Designing a minibinder for an ABM domain-containing protein

How can a small protein cover an oily surface while also satisfying the polar groups in and around it? That is the problem posed by this site on an ABM domain-containing protein from Sutterellaceae, where aromatic and aliphatic side chains lie among serines, acids and bases. The structures and effects described here are a model's predictions, plausible but not verified by measurement.

Target sequence: MADVVVLLEVTLLDGQKDGFLAKAEQIQFHLAHVPGFVRAERFQSVSEPNKVLSLSVWKDNESVKAFLTSQEHRKAQRESMEGVFSDYRITVASADRVFSPHEHH

Starting binder, 94 residues: SPADENASEMAARMRLLSRLQIDVVARKLDDDRVGIDQALLRNGEVISRRSSVVPTNGAPVRSILDELLLALAAAFNQNGFGVGDDDVRFRALD

Here is the predicted structure of the unmutated complex.
Amino acid sequence: MADVVVLLEVTLLDGQKDGFLAKAEQIQFHLAHVPGFVRAERFQSVSEPNKVLSLSVWKDNESVKAFLTSQEHRKAQRESMEGVFSDYRITVASADRVFSPHEHH
Amino acid sequence: SPADENASEMAARMRLLSRLQIDVVARKLDDDRVGIDQALLRNGEVISRRSSVVPTNGAPVRSILDELLLALAAAFNQNGFGVGDDDVRFRALD
């Protein structure tokens, strides 16, 4: 079964990018232990300094659902999205093939 | 006391009114295409809109909507935003 790839592009408001990236890094430590999580990373746009791409890879949609269920008790403690970003785009894809110089697939 | 109760209610309302929400409407355009309208709201006011057309690839509209909502929730939660059922509202129109 092909891995699920989720791409989130966000356009941050001026001055919000560093805080966004720092918070995302804090969450990253928790993701390593979620069953079915494969990897995640964030990238900065070269041409749009306030735009960030968040990449995540999961084994299947059930793994994504399990992550959300495990996070239900934390949503009341998370910060508001107010004043952080002004736009987003999301793409969901299936990874037909993954080629890597390391054999961890 | 009524004053204490009113202050607590106001604080709760201010937290709800200060957060971002995503509204999604999915509608079948024909057997091969689904229209997706997404609105980003802050405190109930639309601050961004996006409309797109995606292929069905033989899937029902509700299934496509469910996949989108799952992906949205996961993507934002892994970046530190508490996005749950109350933060994303959706409708599927056939």

At the start, the binder's helix lays positions 70 to 79 against target residues including L8, F67, L68 and I90, while its strands meet the target from M81 to R89. Each trial edits the working design, meaning the best one so far, and is compared with it.

True or false: would E67K+F76Y favor binding? False; it is predicted to disfavor binding strongly. In the binder's helix, E67 only grazes target N61, while F76 nestles among target L8, M81, F85 and Y88. A tyrosine hydroxyl may be costly to bury there, but the variant cannot be placed reliably on the target, and the charge reversal may also matter.

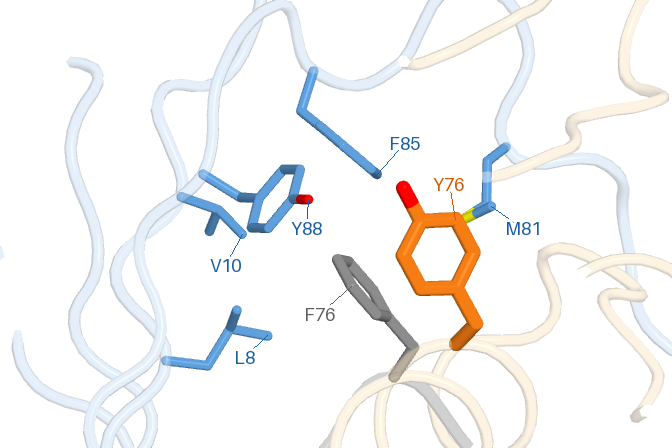
F76Y is shown with target L8, V10, M81, F85 and Y88, with the old side chain gray, the new one orange and target residues blue. Throughout, dashed lines are the polar contacts of just the one model drawn; the discussion ignores those that don't recur across predictions.

Is binding increased, decreased or unchanged by Q38M+R50S? Decreased, the model predicts. On the binder's strands, Q38 hydrogen-bonds to target Y88, and R50 pairs with target D87 and bonds to the Y88 backbone. The new arrangement is uncertain, but methionine lacks glutamine's amide and serine lacks arginine's charge and reach, so either loss could be responsible.

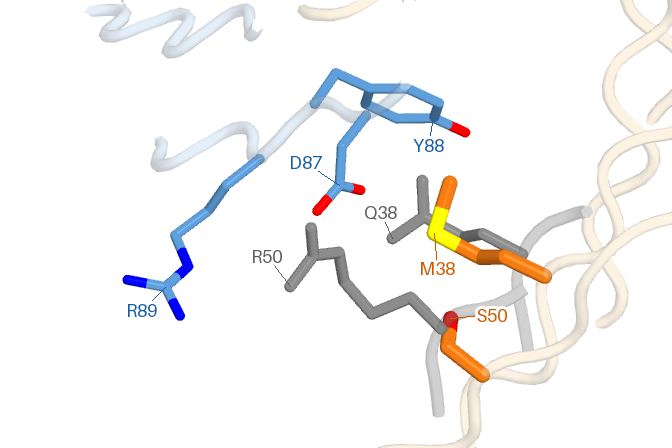
R50S and Q38M are shown with target D87, Y88 and R89.

Is there any binding benefit from A71E+A74L+N77L? None; it is a predicted liability. All three lie in the binder's helix, with A71 against target I90, A74 near target V64, and N77 against target F67 and L68. A buried charge, crowding or a lost amide could each hurt, and no dependable structure emerges to distinguish them.

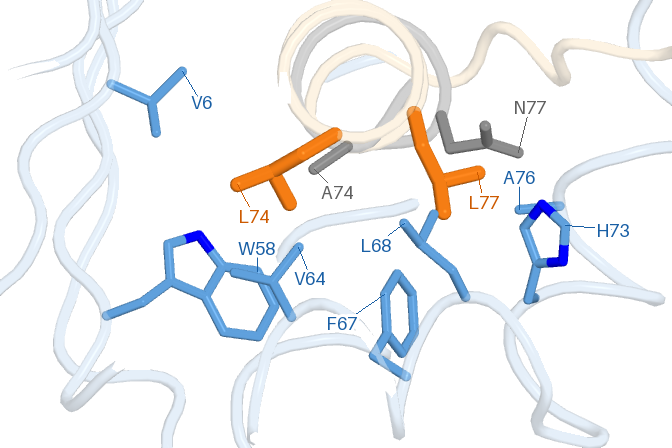
N77L and A74L are shown with target residues including V64, F67 and L68.

How does R19H change affinity? It is predicted to raise it greatly, and the edit enters the working design. In a binder loop, arginine merely brushes target S80, whereas histidine rests on target V84. Nearby, binder L16 and L17 gain contacts with target F85 and R78, respectively. The compact, mostly neutral ring may let this whole segment settle more closely.

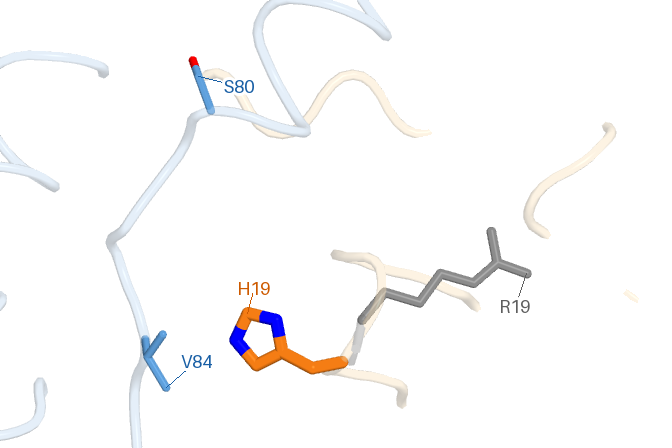
R19H is shown with target S80 and V84.

What binding outcome should we expect from S18K+I47F+A73L? Binding is likely much impaired. Binder loop position 18 stays peripheral, strand position 47 still meets target S86, and helix position 73 still meets target L68, so the direct contacts explain little. Binder L16 and L17 lose their new contacts, suggesting that the larger side chains shift the fit.

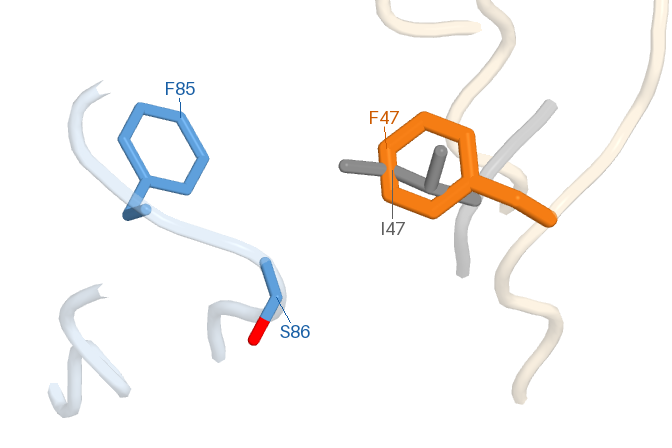
I47F is shown with target F85 and S86.

True or false: would L20M+Q38I+D86S favor binding? False; predicted binding is far weaker. On the binder's strands, M20 retains contact with target F85, but I38 gives up glutamine's hydrogen bond and packing with target Y88. In a loop, binder S86 trades a salt bridge to target K75 for hydrogen bonds to K75 and E72. Escaping the like charge of E72 apparently does not make up for the combined losses.

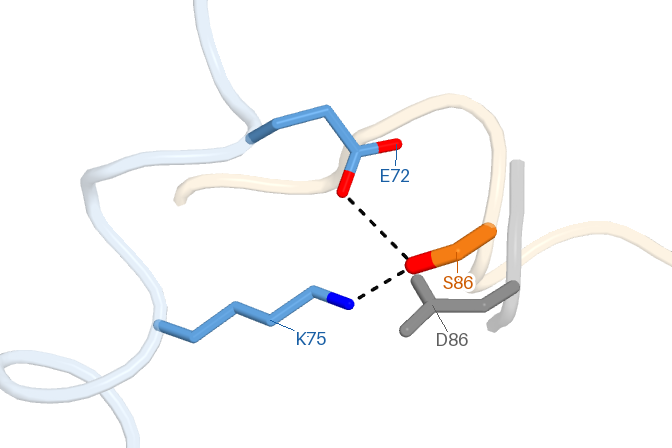
D86S is shown with target E72 and K75.

Does L17M increase binding, decrease it or leave it unchanged? It sharply decreases modelled binding. Leucine on the binder's first strand lies against target R78 and M81, while methionine finds no lasting partner, and neighboring L16 loses target F85. The longer, more flexible side chain may unsettle this edge of the interface.

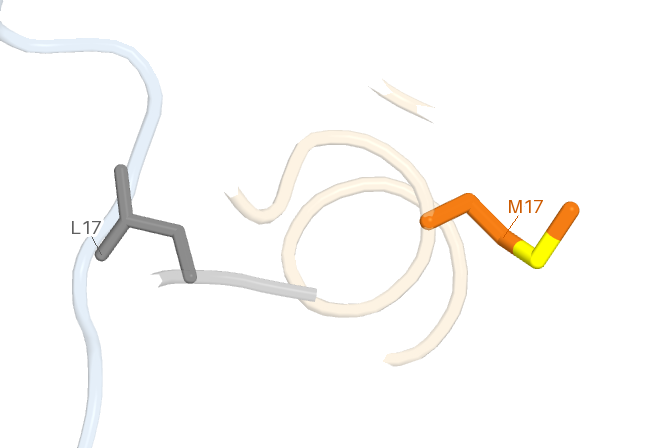
L17M is shown, with no target residue near enough to be drawn.

Does L70I+G82F+D85E bring any binding benefit? Yes, a predicted benefit, and all three edits carry forward. Binder loop residue G82 offers just a backbone hydrogen bond to target R78, whereas phenylalanine spreads across target Q71, E72, R74, K75 and R78. These polar side chains have hydrocarbon stems on which a ring can rest. Binder helix position 70 narrows its contacts to target K65, and loop position 85 stays marginal. The ring is thus a plausible source of the gain, though it is not tested alone.

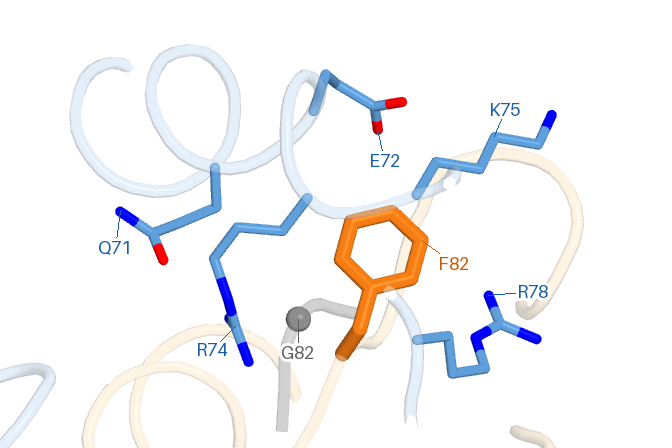
G82F is shown with target Q71, E72, R74, K75 and R78.

How does A75G change affinity? It lowers computed affinity substantially. The alanine methyl in the binder's helix sits on target L8, while glycine scarcely reaches target V6, L8 or I90. Removing it probably leaves a gap, and glycine also tends to destabilize helices.

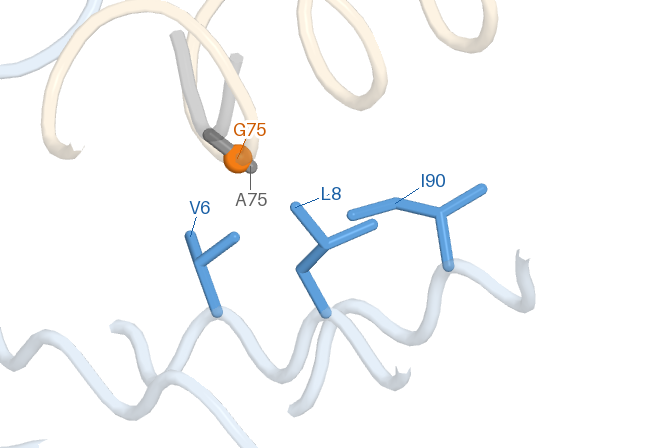
A75G is shown with target V6, L8 and I90.

What is the expected outcome of A74G+G84F? Binding is likely impaired. Binder loop position 84 goes from skimming target E72 to leaning on Q71, E72, K75 and R78, but helix position 74 loses its packing against target F67 and L68. Binder F82 already meets the residues that the new ring reaches, so the addition may be worth less than the lost alanine.

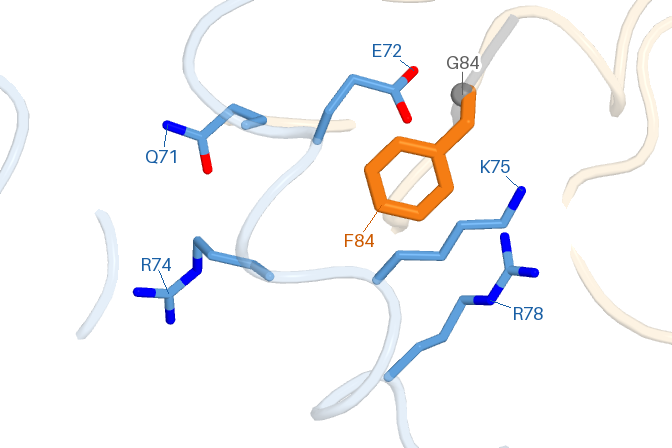
G84F is shown with target Q71, E72, K75 and R78.

True or false: would H19R+A73R favor binding? False; the prediction is a large loss. In the working design, binder H19 now contacts target E82 and hydrogen-bonds to the G83 backbone. Arginine instead lies beside the like charge of target R78. In the helix, binder R73 keeps target L68 and adds a salt bridge to target E72. The earlier single edit at position 19 suggests that losing histidine is costly, although R73 may contribute.

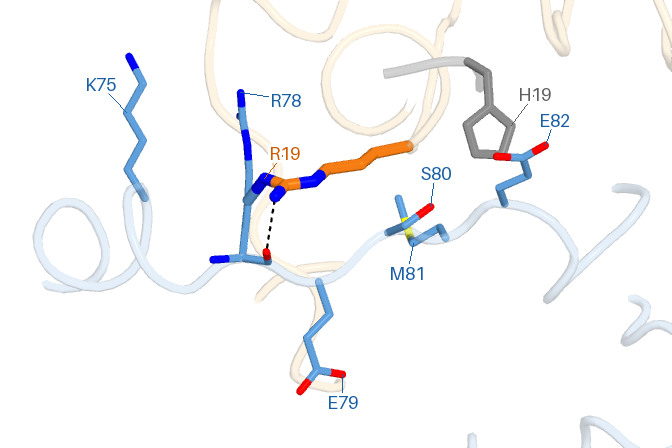
H19R is shown with target residues including R78, M81 and E82.

Is binding increased, decreased or unchanged with S48A? Greatly decreased, in the model. Serine on the binder's fourth strand hydrogen-bonds to target D87, while alanine only brushes target S86. Binder L16 and L17 lose contacts too, so removing this polar side chain may alter the seating well beyond its own position.

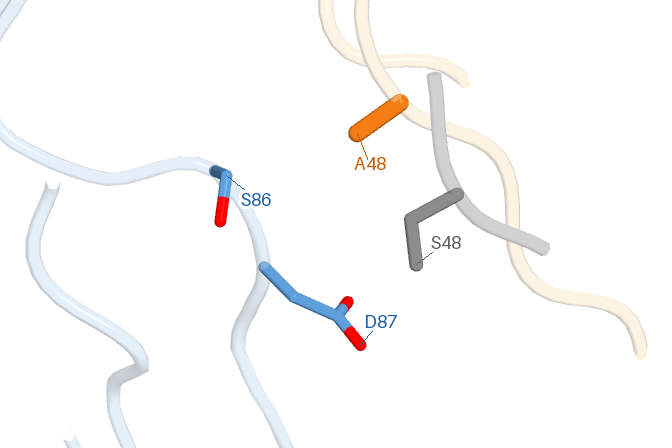
S48A is shown with target S86 and D87.

Is there any binding benefit from Q38Y? None; it is predicted to be a serious liability. The binder's glutamine both bonds to and lies against target Y88, which tyrosine hardly contacts. Binder R50 also loses its hydrogen bond to the Y88 backbone. A rigid ring apparently cannot reproduce the amide's geometry, even though it carries a hydroxyl.

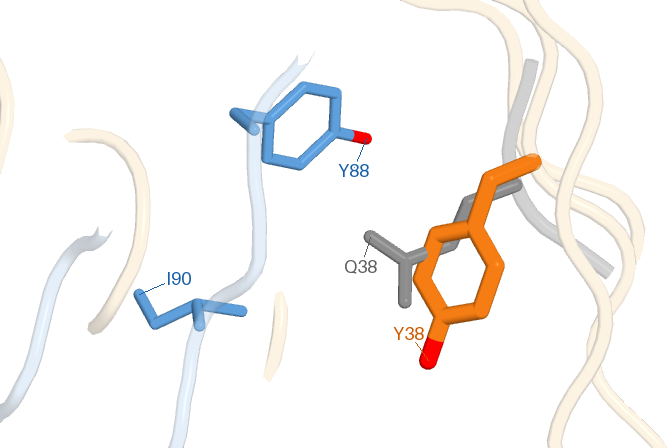
Q38Y is shown with target Y88 and I90.

How does L17G+Q78M change affinity? It is expected to raise it, and both edits join the working design. In the binder's helix, Q78 contacts target L31 and F67 and hydrogen-bonds to target S54 and S56. Methionine keeps the nonpolar partners, rests on S56 and bonds through its backbone to target R42, so this partly oily pocket may prefer it. Binder G17 surrenders leucine's contact with target M81, but binder L16 and L20 take up that residue. Either edit could supply the gain.

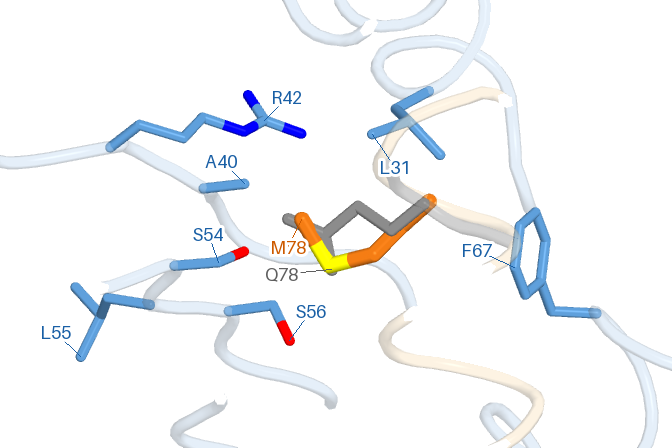
Q78M is shown with target residues including L31, R42, S54, S56 and F67.

What should we expect from G80I? Predicted binding is severely impaired. The binder's loop glycine makes a backbone hydrogen bond to target R74, whereas isoleucine meets target F20 and K23, and binder L16 and L20 lose target M81. Glycine permits backbone shapes that branched residues resist, which may matter more here than added packing.

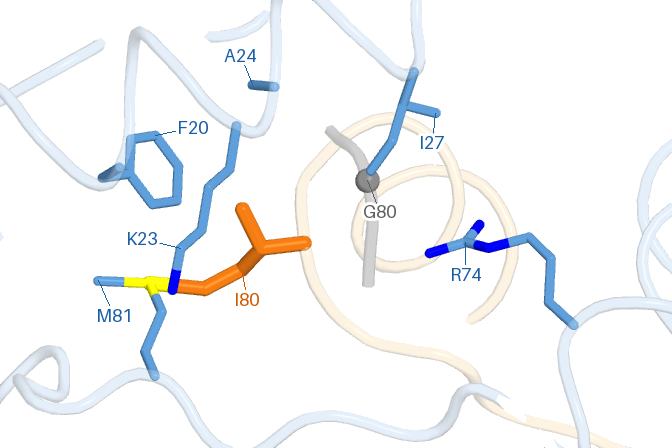
G80I is shown with target residues including F20, K23 and R74.

True or false: would I47M+S48E+R50K favor binding? False; predicted binding is about the same, and the working design stands. On the binder's fourth strand, M47 loses a faint contact with target S86. Binder K50 preserves the links to target D87 and the Y88 backbone without arginine's closeness to target R89. Binder E48 loses serine's hydrogen bond but still lies against target D87, despite their like charges. Gains and costs may cancel, and the serine's bond appears dispensable in this combination.

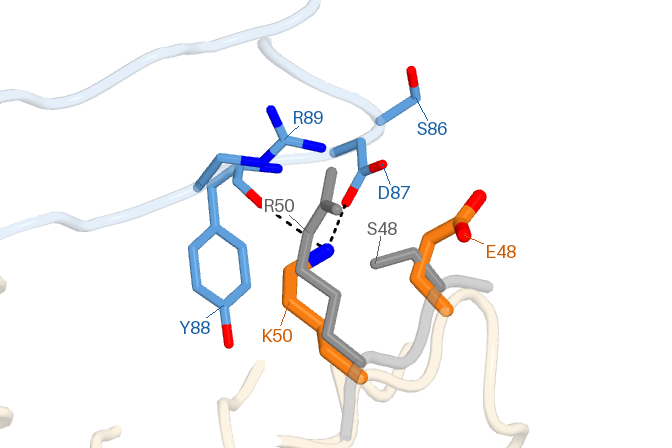
R50K and S48E are shown with target S86, D87, Y88 and R89.

The best design overall carries L17G+R19H+L70I+Q78M+G82F+D85E. It is predicted to bind far better than the start, with a confidently modelled interface.

Final sequence: SPADENASEMAARMRLGSHLQIDVVARKLDDDRVGIDQALLRNGEVISRRSSVVPTNGAPVRSILDELLIALAAAFNMNGFFVGEDDVRFRALD

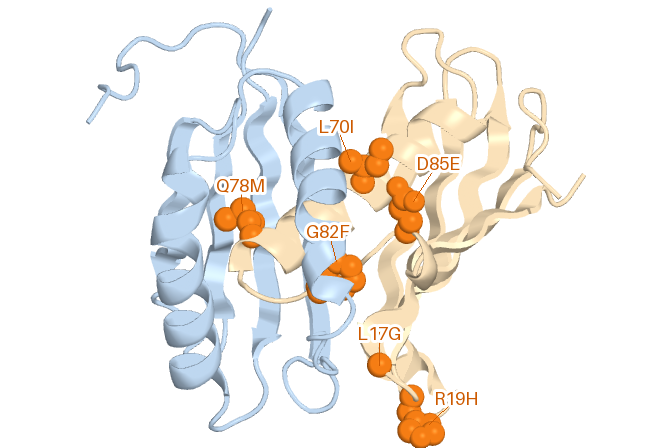
The final complex is shown with the target pale blue, the binder pale orange and side chains that differ from the start as orange spheres.

What, then, does this target want? The predictions favor a closely fitted, largely nonpolar binder helix, with A75 on target L8, F76 among target L8, M81 and F85, and A74 on target L68. They also favor designs with M78 against target L31 and F67 and an aromatic F82 across the stems of target R74, K75 and R78, although both arrive with other edits. Along the binder's strands, they favor Q38 for target Y88, a polar side chain at 48 that reaches target D87, and a positive one at 50 to pair with that acid. In the loops, they prefer histidine to arginine at 19, and glycine to isoleucine at 80.

The predictions argue most clearly against glycine at binder position 75, alanine at 48, tyrosine at 38 and methionine at 17, where leucine or glycine can be accommodated. They also discourage adding bulk or a salt bridge at the expense of contacts that already seat the binder.